# Mutating a nanobody against a PIN domain-containing protein

The target was a PIN domain-containing protein from the Bacteroidota/Chlorobiota group: MTVLLDTNVLIDAAVVSRSYHGTAVRLIAAAERDTIDGLVAPTSIATCWYVAHEREDTDPRPLFDLLADVMRLAPMGRSPLRKALQNPGTDDFEDSYLAAAGTSASASAIATRNESDFVSTTLTPYHPLDLVEMLDE

The starting nanobody, numbered sequentially, was: QLQLVESGGGLVQAGGSMRLSCAASGTFISNLMGWHRQAPGKQRELVAKILSRLAFYDDSVKGRFTISRDNTKNTVYLQMNSLKVEDTAVYYCAAEQPPRNEPDYWGQGTQVTVSS

Computed backbone of the complex, before any changes:
Amino acid sequence: MTVLLDTNVLIDAAVVSRSYHGTAVRLIAAAERDTIDGLVAPTSIATCWYVAHEREDTDPRPLFDLLADVMRLAPMGRSPLRKALQNPGTDDFEDSYLAAAGTSASASAIATRNESDFVSTTLTPYHPLDLVEMLDE
Amino acid sequence: QLQLVESGGGLVQAGGSMRLSCAASGTFISNLMGWHRQAPGKQRELVAKILSRLAFYDDSVKGRFTISRDNTKNTVYLQMNSLKVEDTAVYYCAAEQPPRNEPDYWGQGTQVTVSS
């Protein structure tokens, strides 16, 4: 299963004080073990840097080094951009572009704490807790 | 199920070093393993945790403590350098099993005392 990780899942993994930190780290470890085909967007990495480093005073570079080894990057090129503009799927353009990029990279699912934001996209939303539980069966 | 046994605690002078070990029996690889500590009159607090090659530390120990794991021995280590009197506490090994976001299993704890 090819799973796109939402931006907040990356932030949760980077910042130890977040409620879903352990769950987020487990999803990345599942990608490392090839239990899922893990996918992240370049825009999510940039936002994670800003939140972790600038807002939380936390260095996310060890996380980014792992992501570079074990995750695929969703291409955020012209085609996903046009798809997001033509058929947003969500009320938030950043989320629409993220979903279109994930779909172009063969994602069928998105791990997100905001499942309702993605119900009208082509990605099946999973709450990270539910996804970890499914993978540990 | 999962049992955790700590070792390596004791008395050390400030500025010294100490290594704690936690042997786990049972399922190890998928667990988020960690060390917590409880000083007298305080609540138990996270010191460090590790899954895969990702290690996370409380700010009070960054640069001084290193957590590591050896999956072949089912063991987690805490290397404590540049110890301070305020590091004096009972140190507990902990494991978080899926799907929980908090420790499910605790060791008995090992006392670390740092004298000035």

All structures and effects below were computed rather than measured, with each outcome reflecting how a predicted interface was rated.

## 1. p.Pro98Gly

Pro98, in the binder's CDR3, rested against target Arg26 and Asp136. With glycine there, the variant ranked higher and became the incumbent. Gly98 made a backbone hydrogen bond to Arg26, while binder Asn101 traded its bonds with target Thr23 for one to the Arg18 backbone. Removing the rigid proline may have let the loop settle differently.

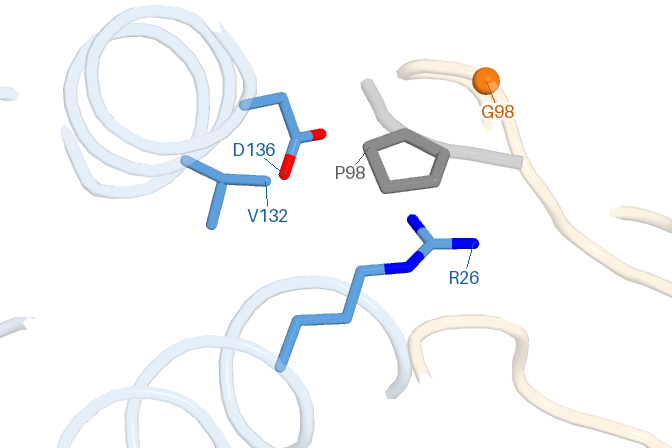
The p.Pro98Gly site is shown with the old residue gray, the new one orange, and target Arg26, Val132 and Asp136 blue. Here and below, any dashes link polar atoms that lie close in one sampled model; a bond that most other predictions lack is treated as absent in the text.

## 2. p.Arg100Gly

In the incumbent, Arg100 of CDR3 had no lasting contact with the target. Its replacement left the ranking about the same and was not kept. Glycine found no partner either, suggesting that the long, charged side chain had contributed little.

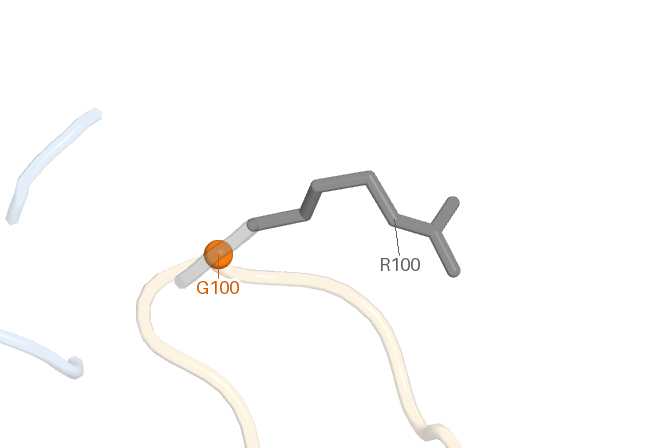
The p.Arg100Gly site has no target residue near enough to draw.

## 3. p.Pro99Glu

Binder Pro99 lay against target Leu129. Glutamate made no appreciable difference to predicted affinity, so the incumbent stayed. Glu99 preserved the Leu129 contact but sat near target Glu133, where like charges may have offset any benefit.

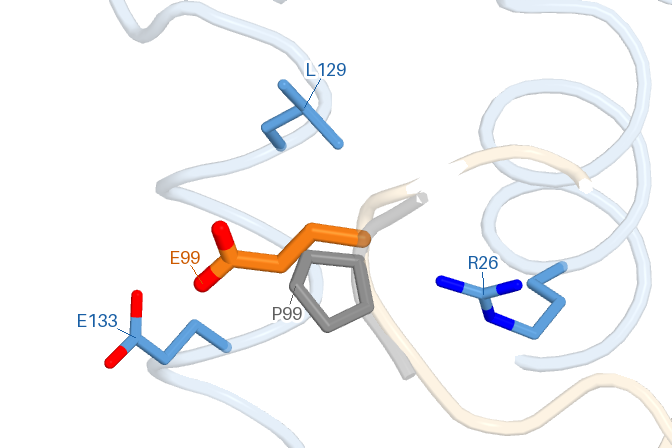
The p.Pro99Glu mutation appears beside target Arg26, Leu129 and Glu133.

## 4. p.Phe28Ile, p.Ser30Trp and p.Arg100Gly

In the binder's CDR1, Ser30 only grazed target Arg26 and Arg33, while Phe28, like Arg100 in CDR3, had no regular partner. The modelled interaction got stronger, and all three mutations were carried forward.

Trp30 leaned against Arg33, Ile28 stayed unengaged, and Gly100 brushed target Thr23, Arg26 and Leu129. Binder Leu32 reached target Gly22, while binder Pro99 and Asn101 let go of Leu129 and Arg18, respectively. An indole ring offers arginine a broad surface, a plausible source of the gain, but the tryptophan was never tested alone.

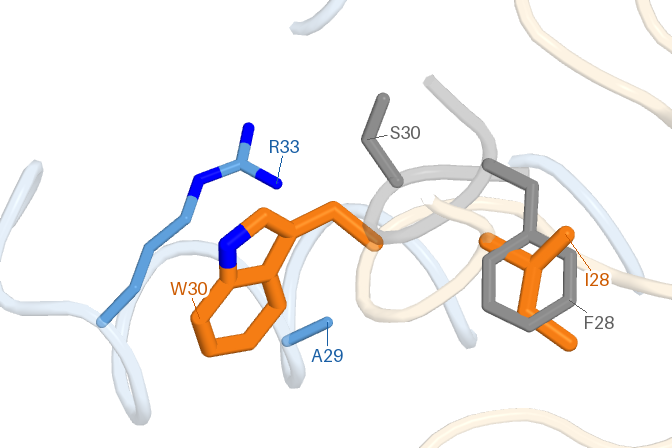
Mutations p.Ser30Trp and p.Phe28Ile are shown with target Ala29 and Arg33.

## 5. p.Leu54Phe

Leu54, in the binder's CDR2, nestled against Pro62, Leu63 and Leu66 on a target helix. The phenylalanine variant ranked far lower and was dropped. The ring touched the same residues, but among other shifts, binder Arg53 lost its salt bridge and hydrogen bond to target Asp65. The extra bulk probably displaced this neighbor.

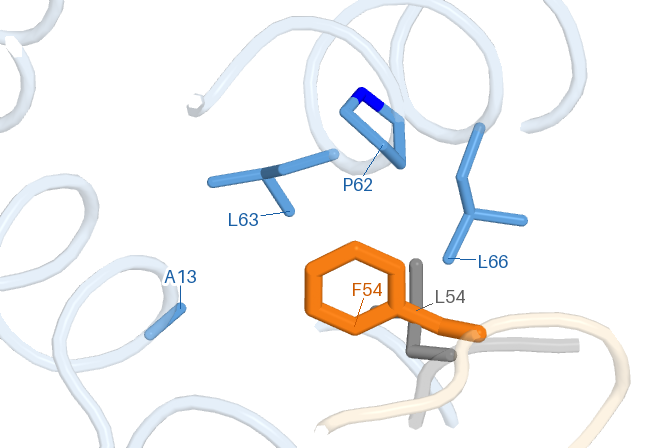
The p.Leu54Phe mutation is drawn with target Ala13, Pro62, Leu63 and Leu66.

## 6. p.Phe56Met

Binder Phe56, also in CDR2, covered target Val16, His21 and Val25. Methionine was expected to reduce affinity sharply and was not adopted. Met56 retained only Val16, binder Leu51 lost target Arg26, and binder Leu32 shifted from Gly22 to Val25. A flexible chain, although hydrophobic, apparently could not replace a flat ring.

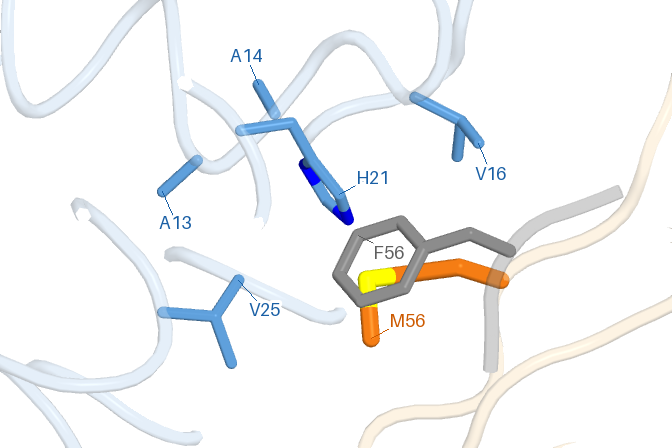
Target Val16, His21 and Val25 appear around p.Phe56Met.

## 7. p.Lys49Thr

Lys49 of CDR2 made only glancing contact with target His21. With threonine, the modelled interaction got much weaker, and the incumbent stood. Thr49 lightly touched target Val16 and His21, a difference too small to explain the result.

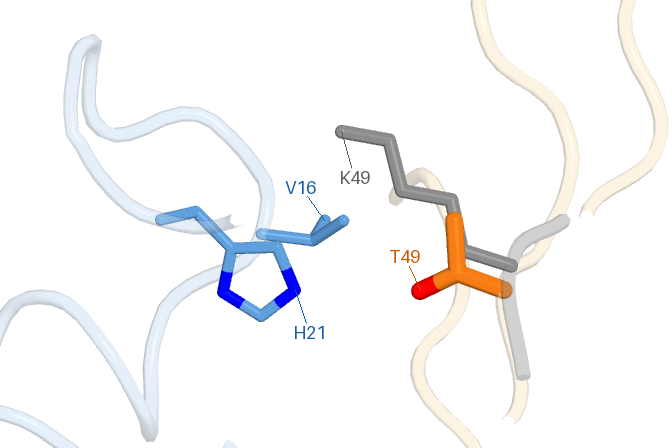
The p.Lys49Thr site is shown with target Val16 and His21.

## 8. p.Leu32His

Leu32 of CDR1 sat against Gly22 in a target helix. This variant ranked far below the incumbent and was discarded. His32 kept Gly22 and added target Val25, and binder Asn101 regained its bond to the target's Arg18 backbone. The cost of placing a polar ring on a nonpolar surface may have outweighed these additions.

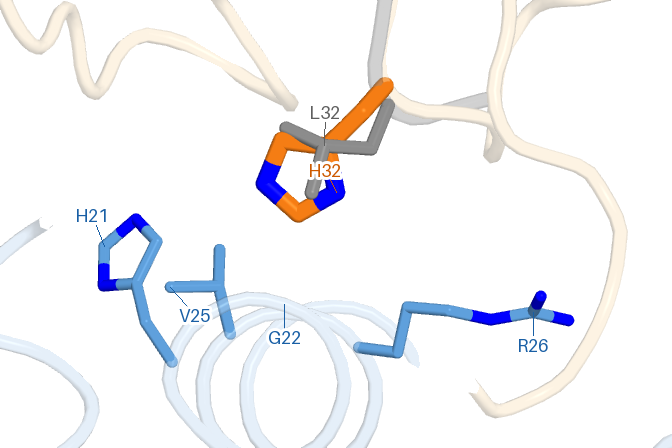
The p.Leu32His mutation appears with target His21, Gly22, Val25 and Arg26.

## 9. p.Phe56Ser

Serine replaced the binder ring that spanned target Val16, His21 and Val25. Predicted affinity fell steeply, so phenylalanine stayed. Ser56 reached only Val16, though binder Leu54 picked up Val25 and binder Glu96 made a backbone bond to target Arg26. As with methionine, losing the ring's coverage was the likely cause.

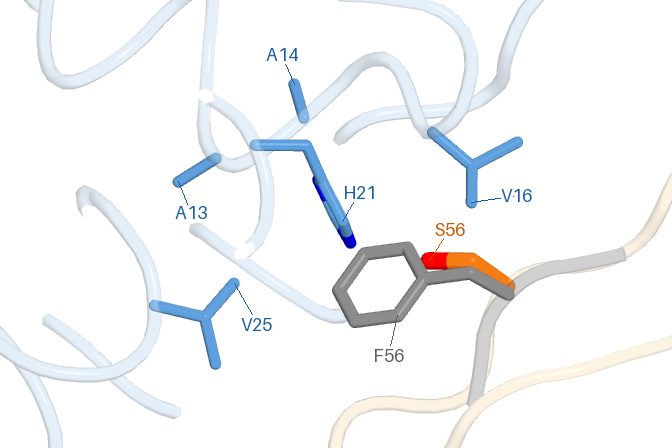
Target Val16, His21 and Val25 are drawn near p.Phe56Ser.

## 10. p.Asn31Ile, p.Ser52Gly and p.Gly98Leu

In the binder, Asn31 of CDR1 had no stable contact, Ser52 of CDR2 hydrogen-bonded to target Glu32, and Gly98 made a backbone bond to target Arg26. Together the mutations greatly weakened the modelled interaction, and the set was rejected.

Ile31 had no partner and Leu98 kept the backbone bond, but Gly52 scarcely reached Glu32. Binder Arg53 also lost its bond to the target's Asp65 backbone. The missing serine hydroxyl was a reasonable suspect, although this variant could not separate the three effects.

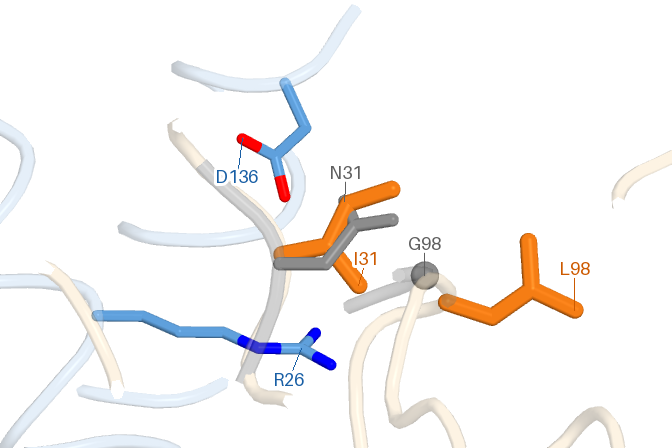
Mutations p.Gly98Leu and p.Asn31Ile are shown with target Arg26 and Asp136.

## 11. p.Phe56Leu

Binder Phe56, in contact with target Val16, His21 and Val25, was changed to leucine. The variant ranked far lower and was set aside. It could not be placed reliably on the target, so its contacts were unknown. Taken with methionine and serine, leucine suggested that this site needed aromatic shape or size beyond simple hydrophobicity.

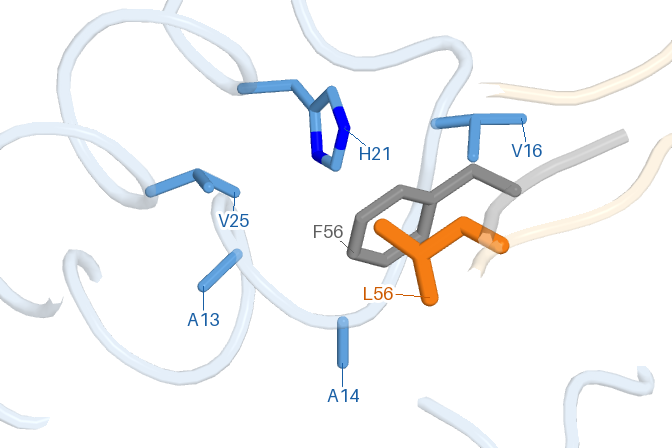
The p.Phe56Leu site is pictured with target Val16, His21 and Val25.

## 12. p.Gln97Lys

Gln97 of CDR3 formed a backbone hydrogen bond with target Arg26. Lysine was expected to enhance affinity, and this variant became the incumbent. Lys97 kept that bond, while binder Asn101 lost one to the backbone of target Gly22. No new salt bridge appeared, and the contacts did not account for the gain.

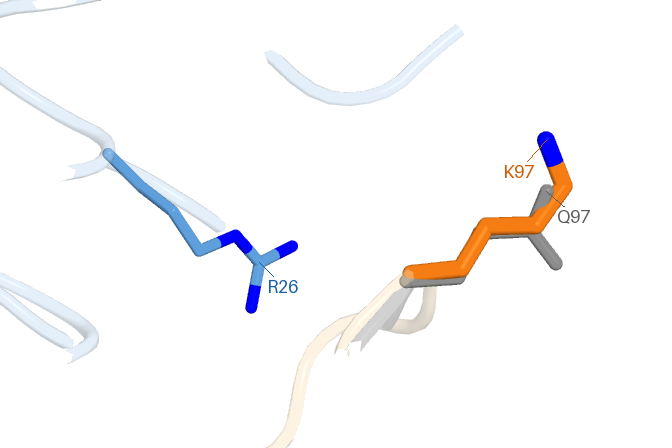
The p.Gln97Lys mutation is shown beside target Arg26.

## 13. p.Asn101Phe

Asn101 of CDR3 hydrogen-bonded to target Ser19 and Thr23 and lay against Tyr20 and Leu129. The modelled interaction got weaker with phenylalanine, so asparagine was retained. Phe101 touched Ser19, Tyr20 and Leu129 without those bonds, and binder Gly100 lost its backbone bond to target Arg26. The polar amide had probably helped position the loop.

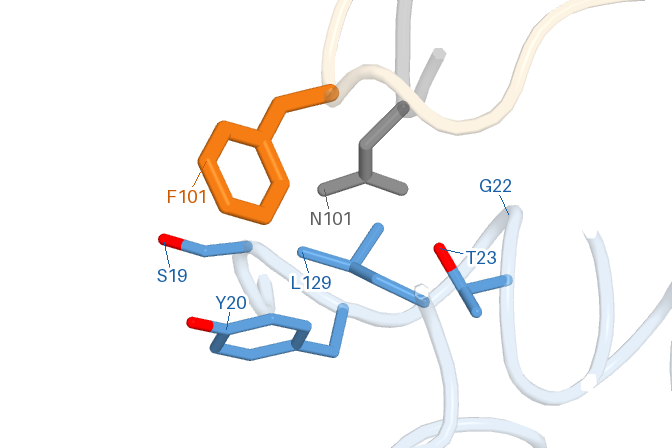
Target Ser19, Tyr20, Thr23 and Leu129 appear around p.Asn101Phe.

## 14. p.Asn31Ile

Binder Asn31, which had no persistent target contact, was now mutated alone. The variant ranked higher and took over as incumbent. Ile31 did not engage the target either, and binder Asn101 lost its bonds to target Thr23, leaving the improvement unexplained. The drop in variant 10 therefore more likely involved its other two mutations, although the backgrounds differed.

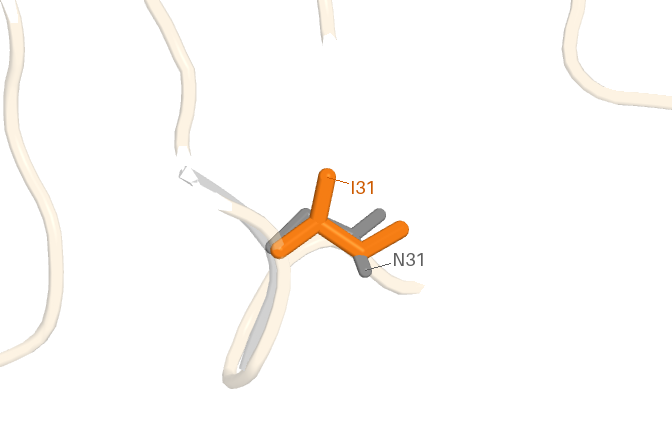
The p.Asn31Ile site is shown with no target residue in drawing range.

## 15. p.Leu54Pro

Binder Leu54 still met target Pro62, Leu63 and Leu66. Proline was expected to reduce affinity greatly and was not kept. Pro54 no longer reached Leu66, binder Leu51 lost target Arg26, and binder Arg53 lost its bond to the Asp65 backbone, though contacts formed elsewhere. Both a shorter, rigid residue and the larger phenylalanine had disturbed Arg53, implying that leucine's fit helped align CDR2.

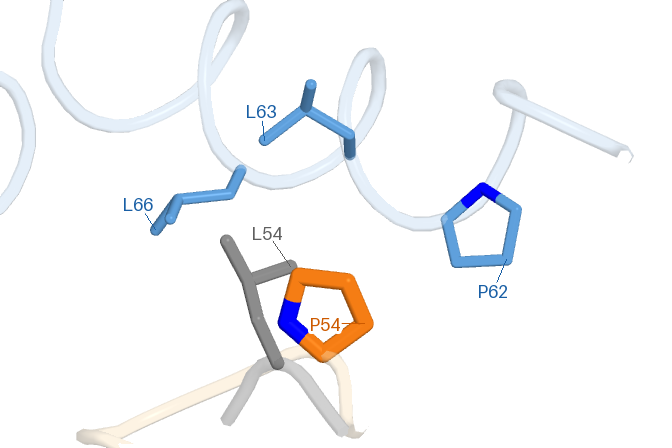
The p.Leu54Pro mutation is drawn with target Pro62, Leu63 and Leu66.

## 16. p.Leu51Asp

Leu51 of CDR2 lay along a target helix at Val25, Arg26 and Ala29. With aspartate the variant ranked far lower, leaving the incumbent in place. No dependable arrangement of the complex emerged. Burying a charge against valine and alanine was probably too costly, even with arginine nearby.

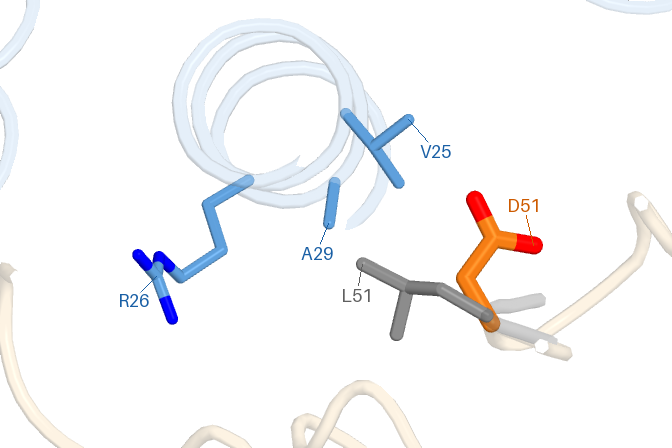
Target Val25, Arg26 and Ala29 are shown beside p.Leu51Asp.

## The final design

Variant 14 was the best overall and ranked far higher than the start, with a confidently predicted interface. It carried p.Phe28Ile, p.Ser30Trp, p.Asn31Ile, p.Gln97Lys, p.Pro98Gly and p.Arg100Gly.

Its sequence was: QLQLVESGGGLVQAGGSMRLSCAASGTIIWILMGWHRQAPGKQRELVAKILSRLAFYDDSVKGRFTISRDNTKNTVYLQMNSLKVEDTAVYYCAAEKGPGNEPDYWGQGTQVTVSS

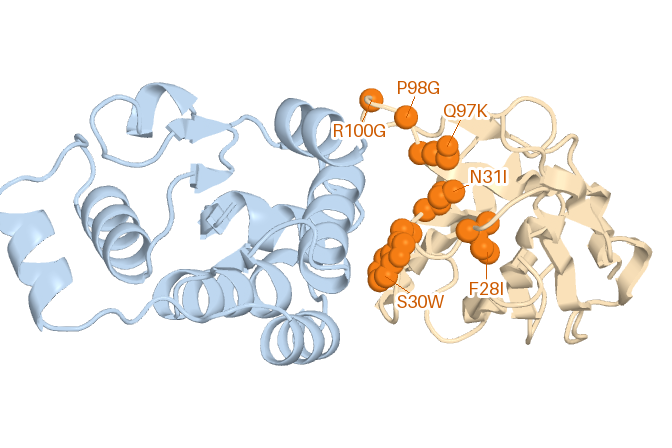
The final complex shows the target in pale blue, the binder in pale orange and the mutated side chains as orange spheres.

## What the predictions favored

The predictions favored an intact hydrophobic CDR2: Leu51 against target Val25, Arg26 and Ala29, Leu54 against Pro62, Leu63 and Leu66, and aromatic Phe56 across Val16, His21 and Val25. Polar binder residues bordered this core, with Ser52 bonding to target Glu32, Arg53 pairing with Asp65 and Asp69, and Lys49 resting on His21.

In CDR1, the best design placed Leu32 over target Gly22 and a large aromatic, Trp30, against Arg33. CDR3 held target Arg26 through backbone bonds from Lys97, Gly98 and Gly100, and polar Asn101 bonded to the target's Ser19 backbone. Isoleucine at binder position 31 and lysine at 97 were preferred for reasons the contacts did not reveal.

The predictions argued against resizing binder Leu54, removing the Phe56 ring, swapping Lys49 for threonine, replacing the Asn101 amide with a nonpolar ring, or putting polar or charged groups in place of Leu32 and Leu51.